# Reading a minibinder interface on a Brassica B box protein

A tyrosine on a target helix is the landmark of this site, on a B box-type domain-containing protein from Brassica. A leucine lies one turn away, and the neighboring strands and loops supply aspartates and a methionine. All structures and binding effects here come from calculation rather than experiment.

Target sequence: MAKICHRCTSTTAVIHCVTETQNFCLTCDYLRHCECDAAGHIRYQICDECMINPALLLCSDHMIDLCQSCYSRHYNCVASGHHIQIINRFPQQQQKL

Starting binder: NKIERYAKRHYKFAMQDDKKGIKKLAKKMSLKELFKVRKMLGEYYVKAKLPGKKRSKLLFLIRMLRRLIINRMNQQ

The 76-residue binder meets the target through its helices 3 and 4. Every mutation is in the binder, and each mutant is compared with the baseline, the best design so far.

## 1. F35R

On helix 3, F35 rests against target L26, T27 and Y30. Arginine here is predicted to diminish binding sharply. The mutant has no reliable pose, plausibly because a charged group suits this largely nonpolar patch poorly.

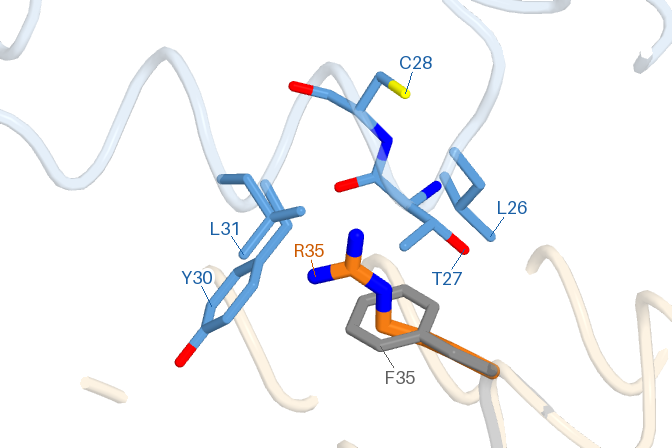
F35R overlaid on the earlier pose near target L26, T27 and Y30, with the old side chain gray, the new one orange and target residues blue. Here and below, any dashes link polar atoms that lie close in one sampled model; only those that persist from model to model count as bonds in the text.

## 2. F60Y

F60, on helix 4, lies against target H62 and M63. The calculation is indifferent to tyrosine, so the baseline stays. Y60 keeps both partners, suggesting that the ring does the work and the hydroxyl adds little.

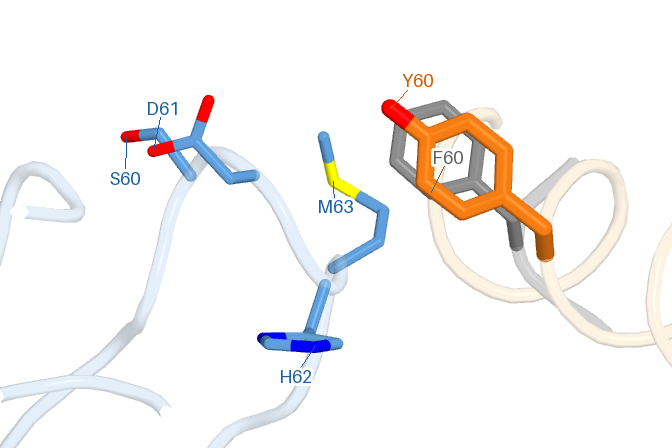
F60Y beside target H62 and M63.

## 3. R66N and R67T

On helix 4, R66 touches target L26 and forms salt bridges with D48 and D65. Its neighbor R67 also pairs with target D65 and hydrogen-bonds to Q45. Changing both is expected to hurt, and the model finds no dependable placement. Short, neutral side chains probably cannot replace the charge pairing, though neither mutation can be blamed individually.

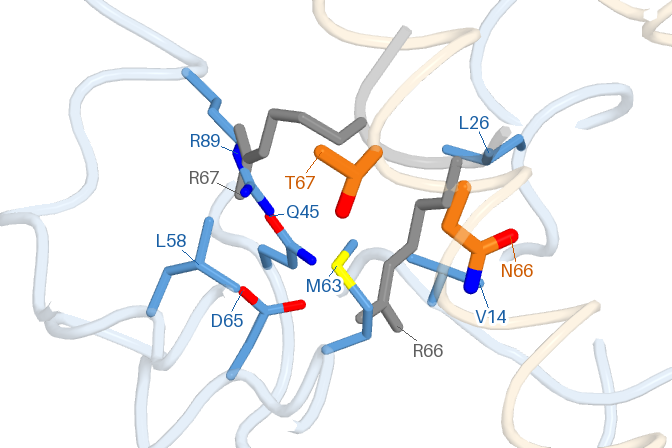
R66N and R67T near target L26, Q45 and D65.

## 4. R66H

Here only R66, the partner of target L26, D48 and D65, changes. Histidine is strongly disfavored by the calculation, and the pose becomes uncertain. Being shorter and mostly uncharged, it likely cannot satisfy the aspartates.

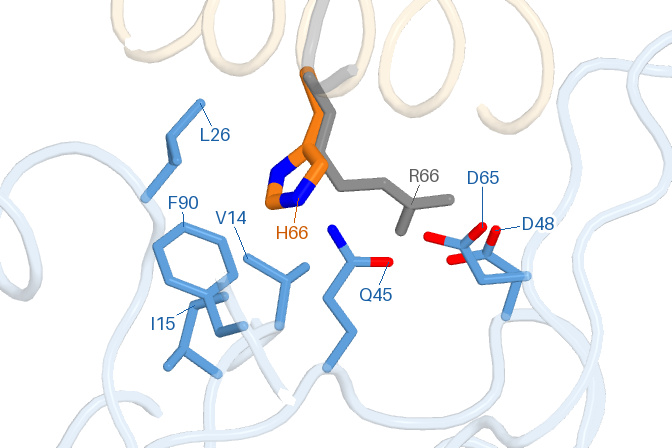
R66H with target L26, D48 and D65.

## 5. R66E

Glutamate reverses the charge that R66 presents to target D48 and D65. This mutant is expected to be a much weaker binder. No convincing pose emerges, consistent with repulsion between neighboring carboxylates.

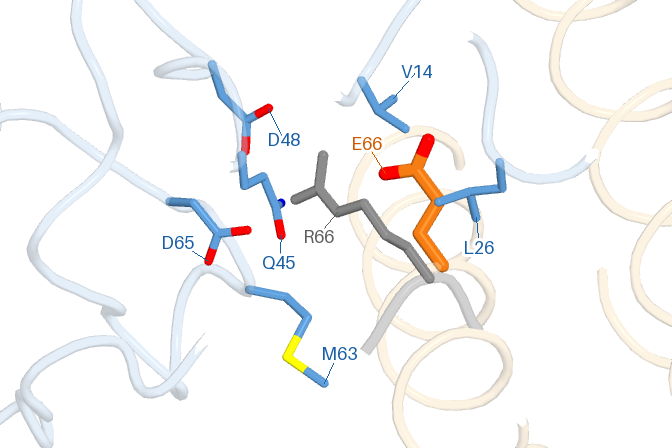
R66E facing target D48 and D65.

## 6. L31M and I69Y

Binder L31 on helix 3 touches target Y30, while I69 on helix 4 touches target L26. Together, the mutations are predicted to diminish binding greatly. With no trustworthy pose, the cause is unclear: tyrosine might crowd L26, but the methionine could also contribute.

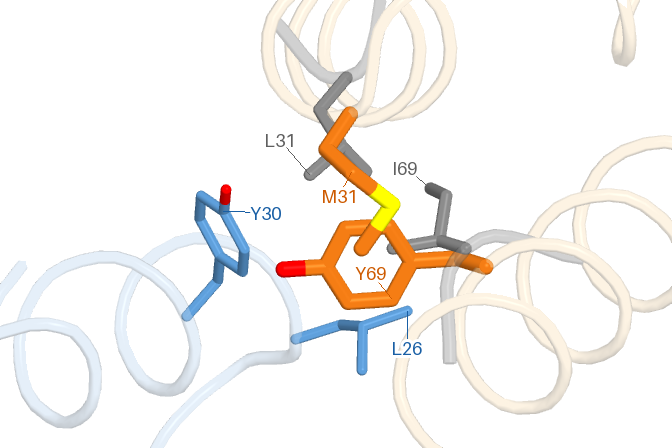
L31M and I69Y around target L26 and Y30.

## 7. K39H

K39 sits on helix 3 without a steady target partner. Histidine is predicted to boost binding, and this mutant becomes the baseline.

H39 settles against target C8 and T27, perhaps because a compact ring fits there better than a flexible lysine. Farther along the helix, the binder's G42 backbone hydrogen-bonds to target T11, and E43 to target S10. Some contacts lapse, including binder L31 with target Y30 and binder R67 with target Q45.

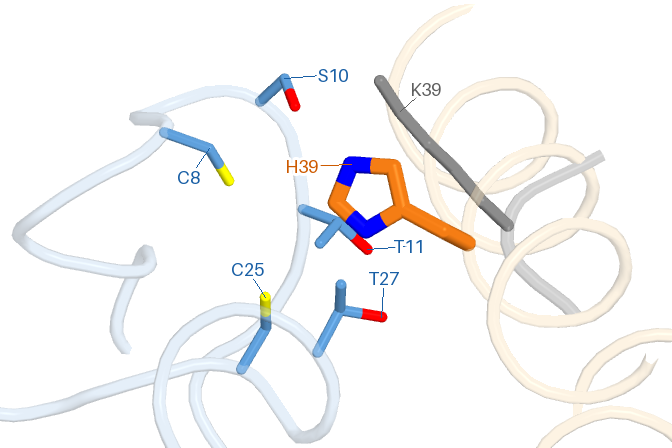
K39H near target C8, S10, T11 and T27.

## 8. V46M

In the new baseline, V46 on helix 3 leans on target T11. Methionine is expected to hurt considerably. M46 finds no lasting partner, and the binder's links from H39, G42 and E43 to target C8, T11 and S10 disappear. The longer side chain may fit poorly in this arrangement of the helix.

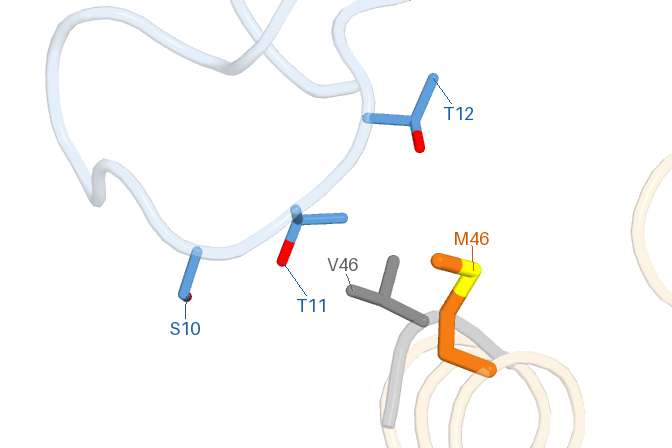
V46M beside target S10, T11 and T12.

## 9. F60A

Alanine removes the ring that F60 lays against target H62 and M63. The calculation disfavors this heavily. A60 only grazes M63, and binder R63 also loses touch with that methionine. Since tyrosine is tolerated, lost bulk is the likely explanation.

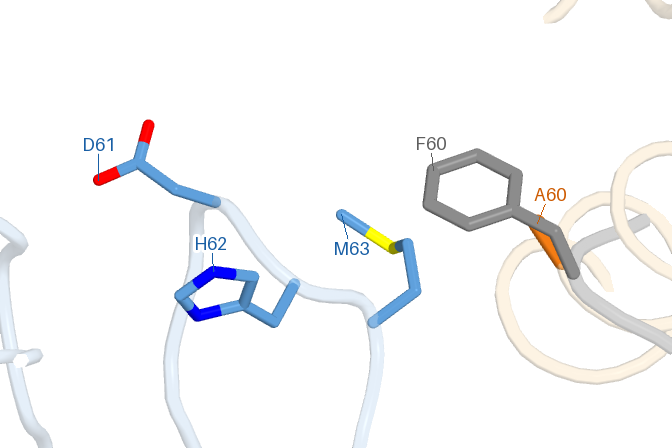
F60A next to target H62 and M63.

## 10. N74R

Near the end of helix 4, N74 just brushes target R89, F90 and P91. With arginine, the design is expected to be a weaker binder.

R74 hydrogen-bonds to the backbone of target N88 and rests on F90. However, the binder shifts and gives up its contacts with target C8, S10 and T11. A local gain may thus carry a cost elsewhere.

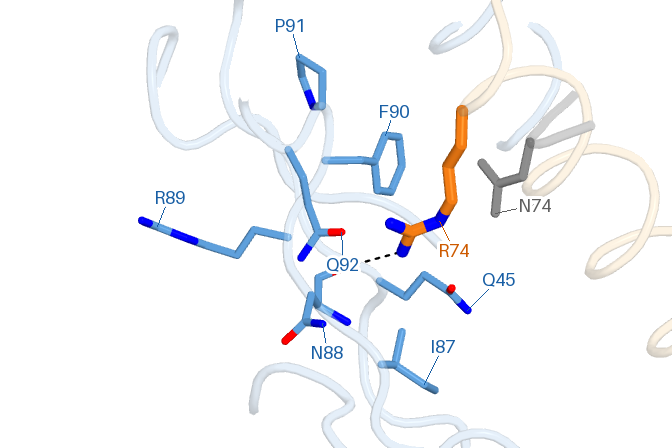
N74R by target N88, R89, F90 and P91.

## 11. R67Q and N74R

R67 now lies against target L58 and M63, while N74 skims the target around F90. Mutating both is predicted to diminish binding.

Q67 keeps target L58 and hydrogen-bonds to D65, and R74 reaches target Q45, F90 and the N88 backbone. Again the pose moves and the contacts with target C8, S10 and T11 vanish. N74R alone does likewise, so glutamine offers no evident rescue.

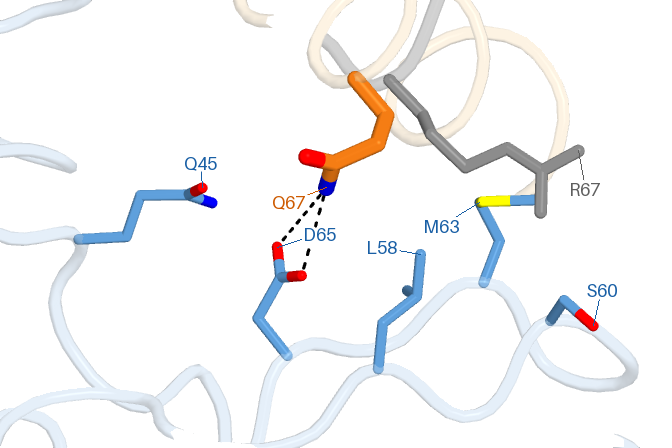
R67Q near target L58, M63 and D65.

## 12. V46T

Threonine swaps a hydroxyl for one methyl of V46, which touches target T11. The mutant is disfavored by the calculation. T46 has no stable contact, and the hydrogen bonds to target S10 and T11 go. Alongside V46M, this suggests that both size and nonpolar character matter in this baseline.

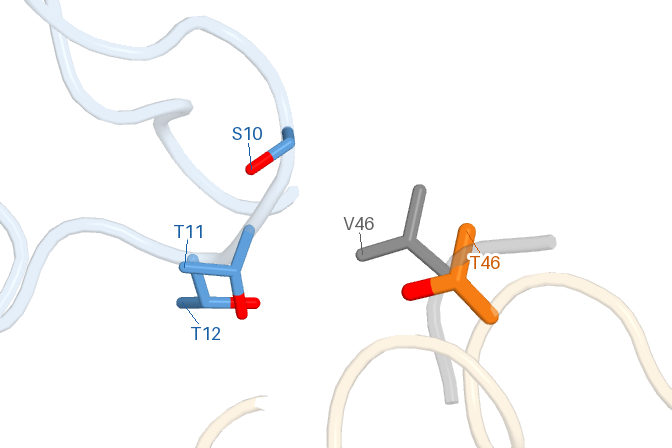
V46T near target S10, T11 and T12.

## 13. E43Y

E43 on helix 3 touches and hydrogen-bonds to target S10. Tyrosine is expected to hurt. Y43 makes no steady contact, and binder H39 and G42 let go of target C8 and T11. The ring probably cannot reproduce the carboxylate's bond to the serine.

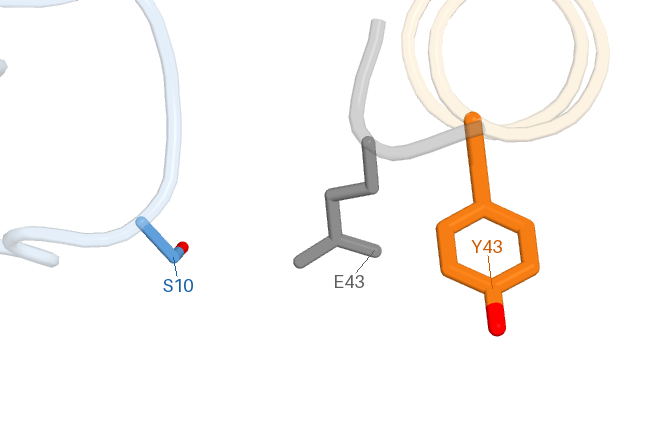
E43Y with target S10.

## 14. F35V and R66K

F35 covers target L26, T27 and Y30, while R66 touches target L26 and bridges D48 and D65. This double mutant is expected to be a stronger binder, and it becomes the baseline, retaining H39.

V35 keeps target T27 and Y30. K66 preserves the L26 contact and both salt bridges, and adds target V14. Binder L31, R63 and I70 pick up target Y30, I64 and I15, respectively. Slimmer side chains of similar chemistry may let the helices seat better, though the credit cannot be divided between them.

The links to target C8, S10 and T11 disappear here too, so their loss alone cannot explain the earlier predicted setbacks.

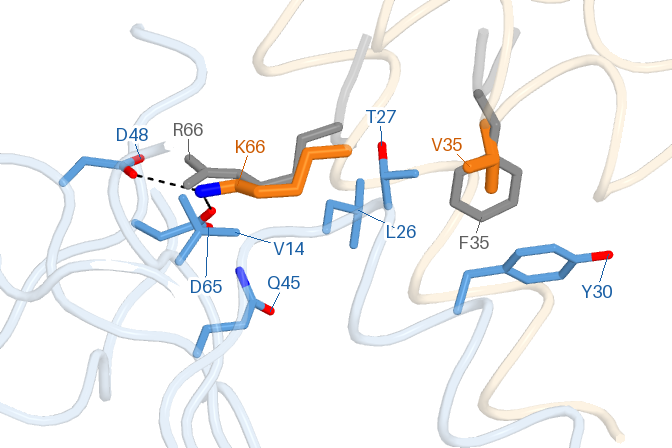
F35V and R66K among target V14, L26, T27, Y30, D48 and D65.

## 15. R38Y and F60I

R38 on helix 3 touches target L26, and F60 still meets target H62 and M63. Predicted binding is about the same with both mutations, and neither is kept. Y38 holds L26, I60 retains only M63, and binder R67 regains its salt bridge to target D65. A sizable aliphatic group may suffice at position 60, although the accompanying changes could mask a cost.

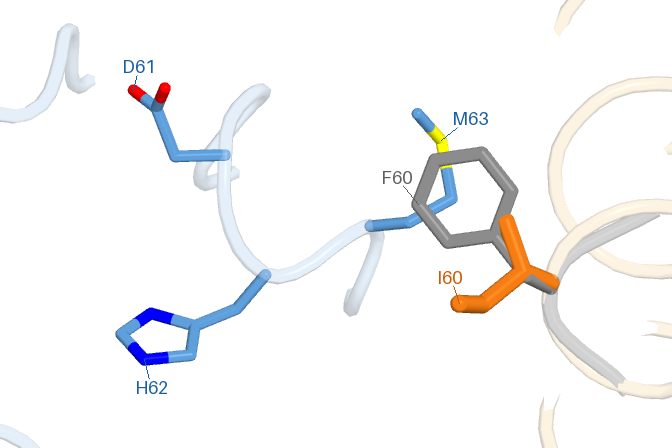
F60I beside target H62 and M63.

## 16. E43K and V46M

Neither E43 nor V46 has a steady target partner in this baseline. The pair is expected neither to help nor to hurt, and is not adopted. Both new side chains stay unengaged, while binder N74 gains a contact with target Q92. V46M, so costly in the earlier prediction, is probably tolerated because position 46 has left the interface.

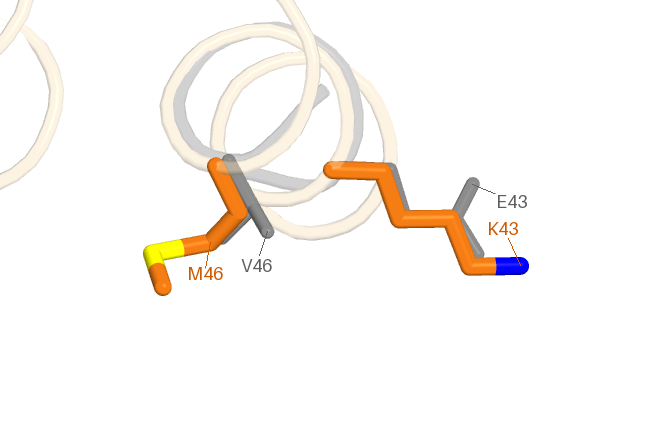
E43K and V46M, with no target residue close enough to draw.

## 17. E43K

This mutant reverses only the charge of the unengaged E43. Predicted binding is essentially unchanged, so the baseline stands. K43 also lacks a partner, which likely explains the indifference. Elsewhere, binder R67 pairs with target D65 and binder M73 loses target Y30.

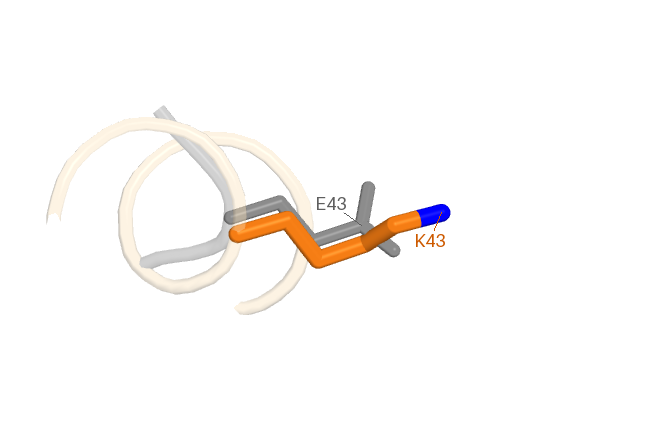
E43K, with no target residue within drawing range.

## The best design and what the target wants

Mutant 14, carrying F35V, K39H and R66K, is the best overall. It has a confidently modelled interface and is predicted to bind far better than the starting design.

Final binder: NKIERYAKRHYKFAMQDDKKGIKKLAKKMSLKELVKVRHMLGEYYVKAKLPGKKRSKLLFLIRMLKRLIINRMNQQ

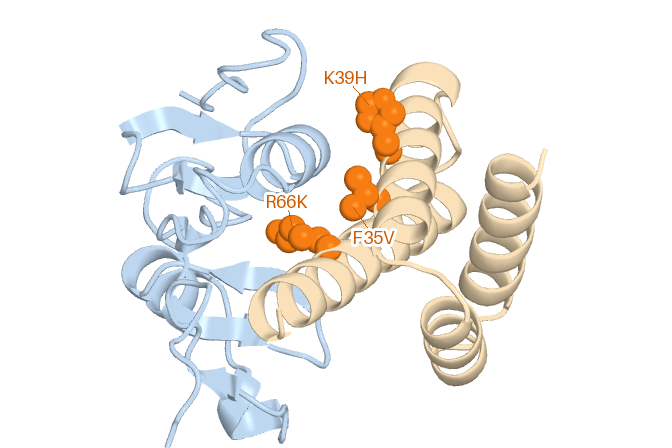
The final complex, with the target pale blue, the binder pale orange and side chains that differ from the start as orange spheres.

The predictions favor a long, positive side chain at binder position 66, facing target D48 and D65, with binder R63 also pairing with D48. Lysine or arginine serves at 66, whereas histidine and glutamate are strongly disfavored.

Around target L26, T27 and Y30, they favor mostly nonpolar cover from binder L31, V35, I69, I70 and M73. Histidine is preferred over lysine at binder position 39, where it hydrogen-bonds to target T27 in the final model. Position 60 needs a substantial hydrophobic group against target M63, which binder M64 and R67 also touch.

The calculations argue against arginine at binder position 35 or 74, alanine at 60, and the pairs L31M with I69Y and R66N with R67T. Positions 43 and 46 appear sensitive only when helix 3 engages target S10 and T11, so their needs depend on the pose.